Biochemist: The target is the anaerobic benzoate catabolism transcriptional regulator, or possibly one domain of it: MLNNKYRQIGAKIKYYRQLKDIDQTKLANMVGISPQYLSKIECGKQMPSIQVLLLIAEKLSIDAAYLISDRNV

The starting design is a 73-residue minibinder: MEDEEEYQRRLEALKKSPAVQRMFRKRWGYIEEYAKKRGLSPKQTRAIKEEFKAQFMELLKAFVEIQLEEDED

A model of the two together, with the target as the first chain:
């Protein structure tokens, strides 16, 4: 079952990626995943594994906690 | 609560995950290289490492909470 957390995580990933002016395909290549998989993550259709989440945060130069924390909600 | 027991179990398992440990050690090594290149004192280096450890733990906690919501399906 999809939940609001998946959508929140995906939206935050998209937000920080766009803030850094990195397109979706470029980020997917930097992380080593398919653009298709990253697209599903950003749309909230799939939860990233812990490994993928950590790599996304690393490539965006942010703390991964910013992507999955709900302290602002 | 019963959720607390499952939460702690998953958190401990995540902490021991090979992927998590690899990323922790990788970031730990980056901090050491940064400190060496910038000439930071041991006290300065330890402060950065302690901040990293705290942020990393917060990340794992948030990830486990999201996993528990997924399993509620």
């Amino acid at each position: 079952m999809l939940n609001n957390k998946y959508r929140q995580i995906g939206a935050k990933i998209k937000y920080y990626r766009q803030l850094k002016d990195i397109d979706q395909t470029k980020l997917a290549n930097m992380v080593g995943i398919s653009p298709q998989y990253l697209s599903k993550i950003e749309c909230g259709k799939q939860m990233p594994s812990i490994q993928v989440l950590l790599l996304i945060a690393e490539k965006l130069s942010i703390d991964a906690a910013y992507l999955i924390s709900d302290r602002n909600v | 609560m019963e959720d607390e027991e499952e939460y702690q179990r998953r958190l401990e398992a995540l902490k021991k995950s090979p992927a998590v440990q690899r990323m922790f050690r990788k970031r730990w090594g980056y901090i050491e290289e940064y400190a060496k290149k910038r000439g930071l004192s041991p006290k300065q280096t330890r402060a950065i490492k302690e901040e990293f450890k705290a942020q990393f733990m917060e990340l794992l906690k948030a990830f486990v909470e999201i996993q528990l919501e997924e399993d509620e399906d």

How does it sit on the target?

Structural biologist: It has no reliably predicted placement, so I can't say what its residues touch. Every structure and outcome here is computed; none is measured.

Biochemist: The first step is in the binder's second helix. Does A19->H impair binding?

Structural biologist: No, predicted binding stays about the same. The placement remains uncertain, and the starting sequence stays as our working design.

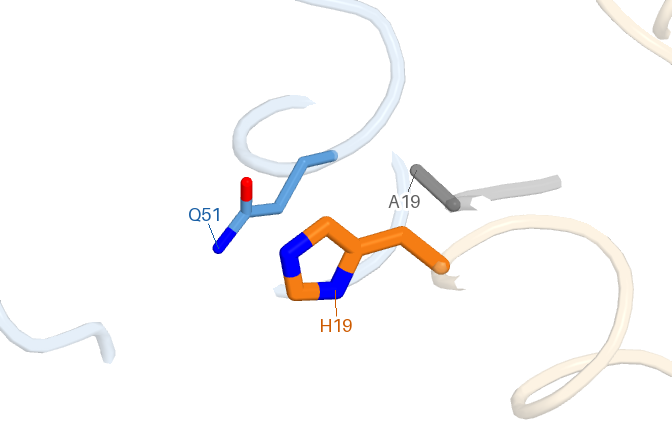
A19->H near target Q51, with the old side chain in gray, the new one in orange and target residues in blue. Throughout, dashed lines are the polar contacts of just the one model drawn; the discussion ignores those that don't recur across predictions.

Biochemist: Is binding better after I66->Y, in the third helix, or not?

Structural biologist: Not better; it's predicted to be worse. Tyrosine is bulkier and more polar than isoleucine, but there are no dependable contacts to explain the loss.

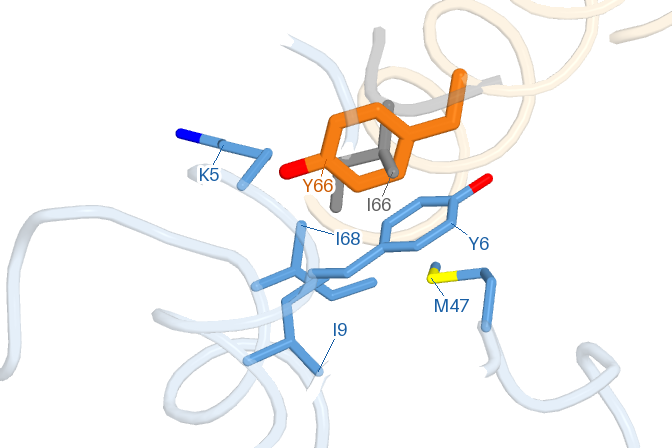
I66->Y, with target K5, Y6, I9, M47 and I68.

Biochemist: F63->H, in the same helix: keep or toss?

Structural biologist: Toss; modelled binding worsens. The pose is still unsettled, so I can only suggest that a polar ring stands in poorly for a large hydrophobic one.

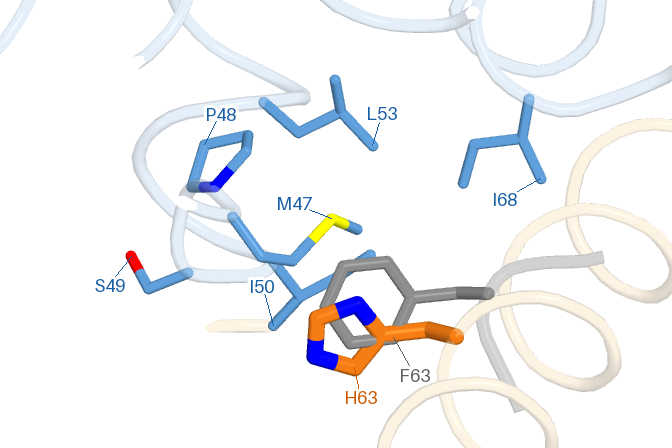
F63->H, with target M47, P48, S49, I50, L53 and I68.

Biochemist: Any binding benefit from L59->Q, one helical turn earlier?

Structural biologist: None; it's a predicted liability. Replacing hydrocarbon with a polar amide may remove useful hydrophobic surface, though no trustworthy pose shows where.

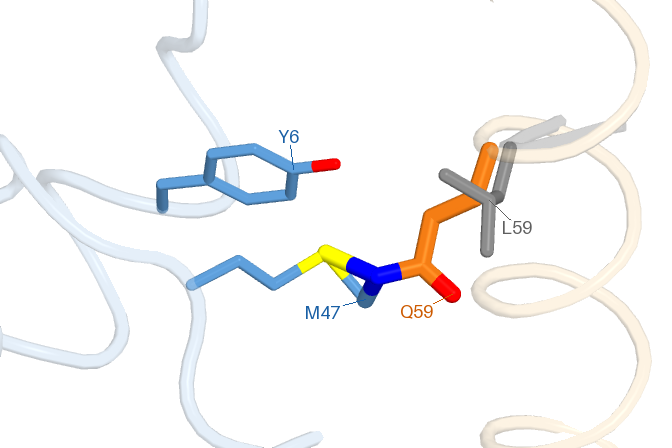
L59->Q near target Y6 and M47, with the old binder laid onto the new pose.

Biochemist: Does the F63->L variant represent an improvement?

Structural biologist: No, a computed regression, again without a settled placement. Since leucine and histidine both fall short, this position may need phenylalanine's size and shape as well as its hydrophobicity.

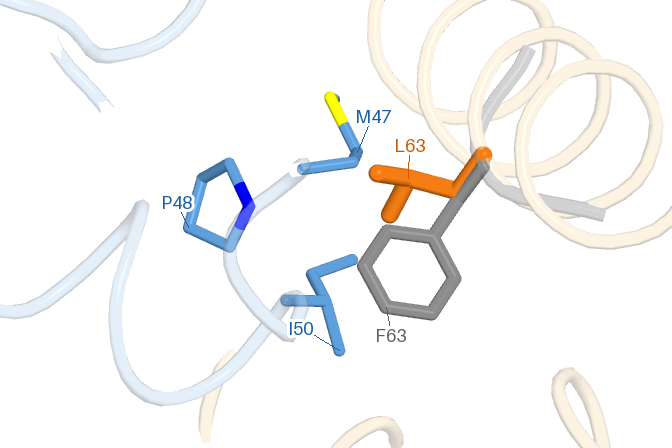
F63->L near target M47, P48 and I50, with the old binder laid onto the new pose.

Biochemist: Now F56->Y and I66->P in the third helix, with D73->P at the tail. Do they impair binding?

Structural biologist: Yes, predicted binding is impaired, and the contacts remain unknown. Proline could disrupt the helix at position 66, but its effect can't be separated from the others.

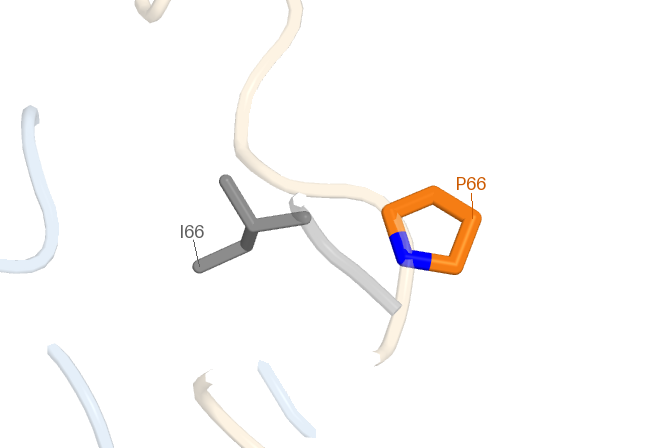
I66->P, with the old binder laid onto the new pose and no target residue close enough to draw.

Biochemist: Is binding better after K26->N, in the second helix?

Structural biologist: Not better; essentially unchanged in the prediction. Losing the positive charge leaves the placement unresolved, and the working design keeps lysine.

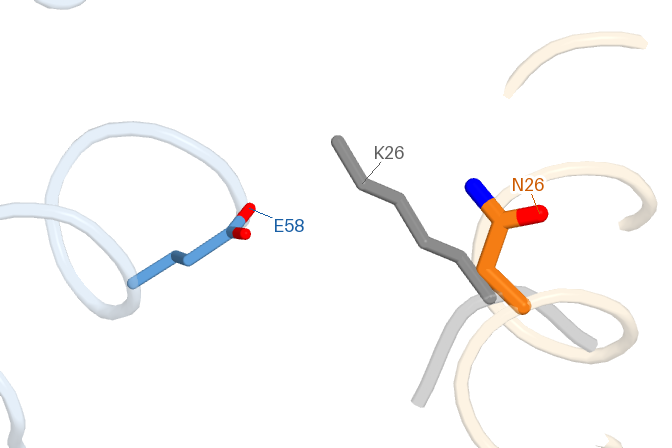
K26->N, with target E58.

Biochemist: K26->R together with I66->Q and E69->D in the third helix: keep or toss?

Structural biologist: Toss; binding is expected to worsen. Two substitutions preserve charge while the one at 66 adds polarity, but without a reliable pose or separate variants I can't assign blame.

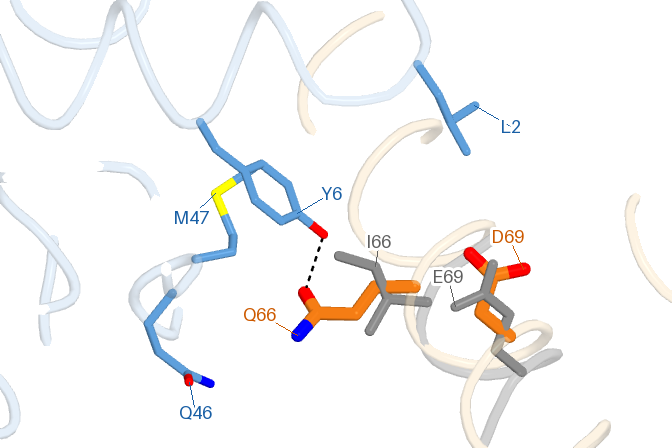
I66->Q and E69->D near target L2, Y6, Q46 and M47, with the old binder laid onto the new pose.

Biochemist: Binder S17 lies in the loop before the second helix, with no known partner. Any benefit from S17->D?

Structural biologist: Yes, a predicted benefit, and this becomes the working design. The binder now takes a well-defined position, with D17 hydrogen-bonding to target Q51. A carboxylate is a good acceptor for glutamine's amide, so that bond may help locate the binder.

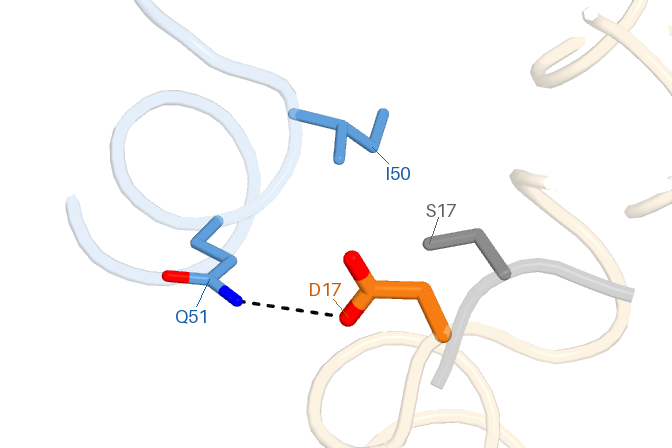
S17->D, with target I50 and Q51.

Biochemist: In that pose, L14 in the binder's first helix rests against target I50. Is the L14->Y variant an improvement?

Structural biologist: No, a predicted regression, and the placement becomes uncertain again. Tyrosine's larger, hydroxyl-bearing ring probably fits poorly where two aliphatic side chains meet.

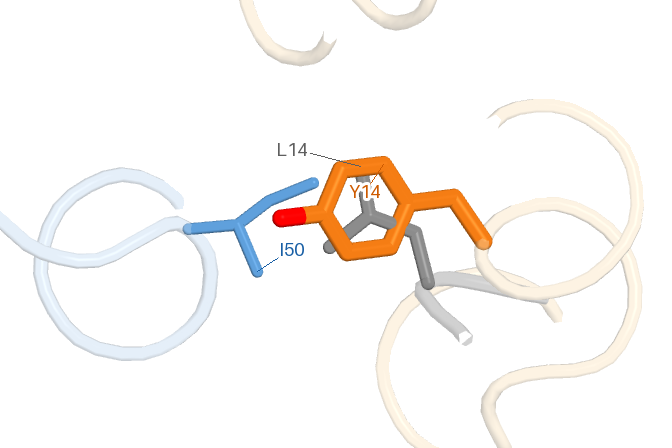
L14->Y, with target I50.

Biochemist: Binder F63 now lies against target M47, S49, I50 and L53. Does F63->H impair binding in this background?

Structural biologist: Yes, modelled binding is impaired here too, and the defined pose is lost. That patch is mostly hydrophobic, which plausibly favors a full phenyl ring over polar histidine or smaller leucine.

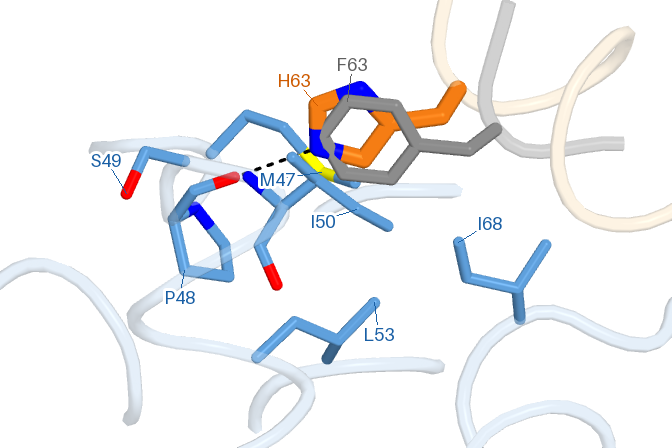
F63->H, with target M47, P48, S49, I50, L53 and I68.

Biochemist: Binder A19 touches target Q51. Is binding better after A19->R, or not?

Structural biologist: It's predicted to be worse, with no dependable pose. A long, positive side chain might disturb the nearby bond between binder D17 and target Q51. Histidine makes little difference here, but that comparison is in a design lacking D17.

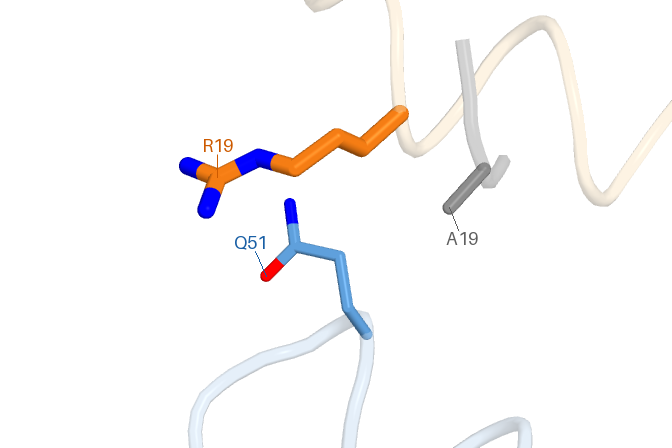
A19->R, with target Q51.

Biochemist: Binder E69 sits against target K5. E69->K: keep or toss, binding-wise?

Structural biologist: Either; computed binding hardly moves. The lysine contacts target L2 instead, which may offset the lost contact. The working design retains glutamate.

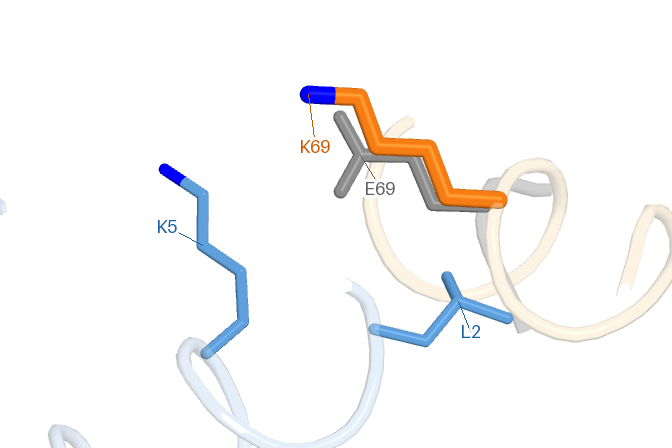
E69->K, with target L2 and K5.

Biochemist: Binder M23, in the second helix, touches target L54 and E58. Binder L59 touches target A64 and I68, while the tail's D73 has no steady partner. Any benefit from combining M23->L, L59->V and D73->Q?

Structural biologist: Yes, a large predicted benefit, and all three enter the working design. L23 meets target L54 and L55, V59 nestles against target A64, A65 and I68, and Q73 reaches target L2. Elsewhere, binder K26 gains contact with target E58, binder Q55 meets target D63, and binder E58 forms a salt bridge with target R71. Binder I66 loses its contact with target Y6.

The more compact hydrophobic side chains may let both helices settle closer to the target, but no single substitution can take the credit.

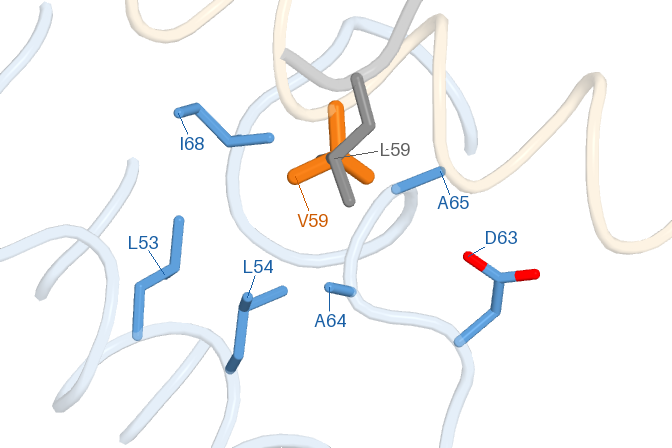
L59->V, with target L53, L54, D63, A64, A65 and I68.

Biochemist: Binder E70, late in the third helix, contacts target L2 and Y6 and hydrogen-bonds to that tyrosine. Does E70->A represent an improvement?

Structural biologist: No, a regression in predicted binding. Alanine still touches target L2 but loses Y6, and binder E69 loses both its contact with target L2 and its salt bridge to target K5. Glutamate's reach and hydrogen bond seem to secure this end of the helix.

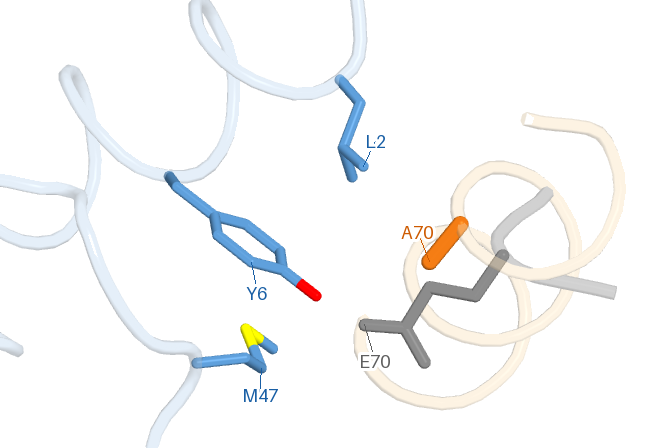
E70->A, with target L2, Y6 and M47.

Biochemist: Along the third helix, binder Q55 touches target D63, binder E58 pairs with target R71, and binder D71 has no consistent contact. Do Q55->R, E58->S and D71->E together impair binding?

Structural biologist: No, predicted binding is left about intact, and the working design stays as it is. R55 adds a salt bridge to target D63, but S58 gives up the one to target R71 and only grazes target A65. Binder E71 finds no steady partner. Binder I66 gains target K5, while binder E69 loses target L2 and its bridge to K5. The gains and losses may cancel.

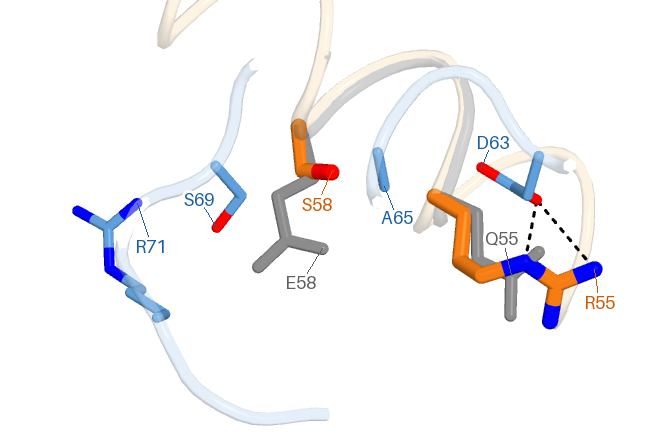
Q55->R and E58->S, with target D63, A65, S69 and R71.

Biochemist: Binder L14 contacts target I50, and binder V59 covers target A64, A65 and I68. Binder E69 touches target L2 and pairs with target K5. Is binding better after L14->D, V59->E and E69->G?

Structural biologist: No, it's predicted to be far worse, and the binder has no clear placement. Two hydrophobic contact residues become charged, making them costly to bury, while glycine removes a salt-bridging side chain and may loosen the helix. Any of these could contribute.

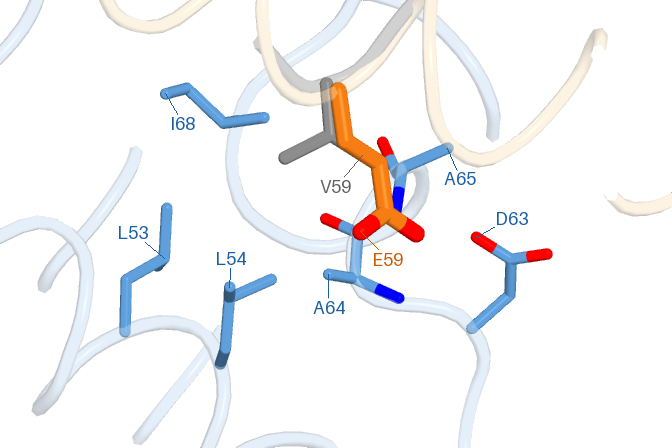
V59->E near target L53, L54, D63, A64, A65 and I68, with the variant laid onto the earlier design's pose.

Biochemist: Binder Q55 still rests against target D63. Q55->R alone: keep or toss?

Structural biologist: Keep; predicted binding improves. Arginine contacts target D63 and R71 and forms a salt bridge with D63, which neutral glutamine cannot do. Binder E58 also keeps its bridge to target R71. This suggests that the accompanying substitutions mask arginine's benefit in the earlier combination, most plausibly E58->S.

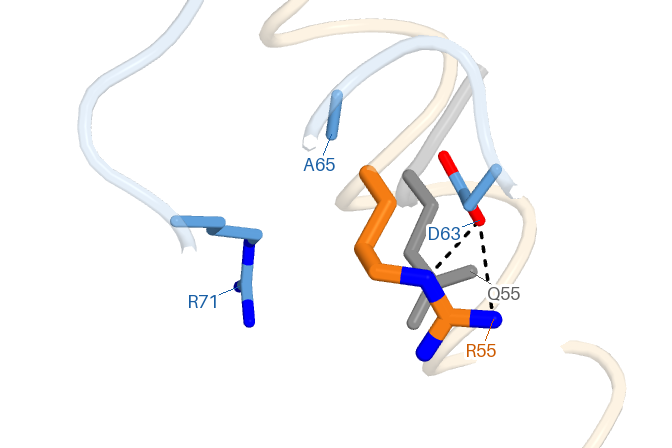
Q55->R, with target D63, A65 and R71.

Biochemist: Which design comes out best overall?

Structural biologist: The one carrying S17->D, M23->L, Q55->R, L59->V and D73->Q. Its predicted binding is far better than the starting design's, and its interface is modelled with confidence. Its sequence is: MEDEEEYQRRLEALKKDPAVQRLFRKRWGYIEEYAKKRGLSPKQTRAIKEEFKARFMEVLKAFVEIQLEEDEQ

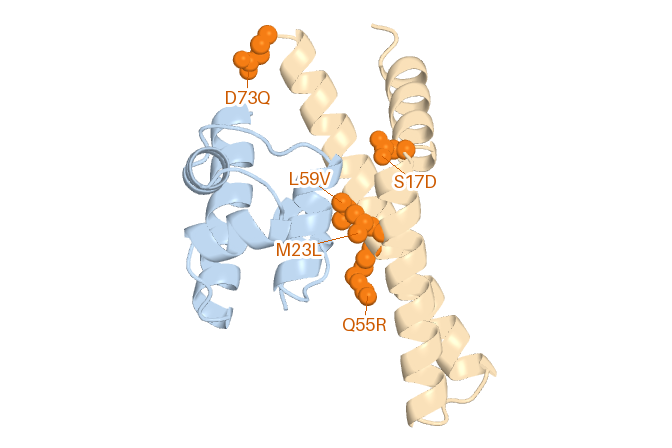
The whole final complex, with the target in pale blue, the binder in pale orange and side chains that differ from the start as orange spheres.

Biochemist: So what does this target want from a binder?

Structural biologist: The predictions favor a closely fitted hydrophobic center. Binder L14, V20, L60 and F63 gather around target I50, while binder V20, L23 and F56 cover target L54. Binder V59, A62, F63 and I66 meet target I68, with the last two also reaching target M47. Phenylalanine is preferred at 63, and leucine at 23 and valine at 59 are favored as part of a set with glutamine at 73.

Around that center, they favor matched polar partners: binder D17 and E70 to hydrogen-bond with target Q51 and Y6, and binder K26, R55 and E58 to form salt bridges with target E58, D63 and R71, respectively.

They argue against polar or charged replacements at binder positions 14, 59 and 63, leucine at 63, arginine at 19, tyrosine at 66 and trimming E70 to alanine. Proline or glycine in the third helix also looks risky, though that evidence comes only from combined substitutions. When adding a salt bridge, the predictions favor keeping its neighbor intact.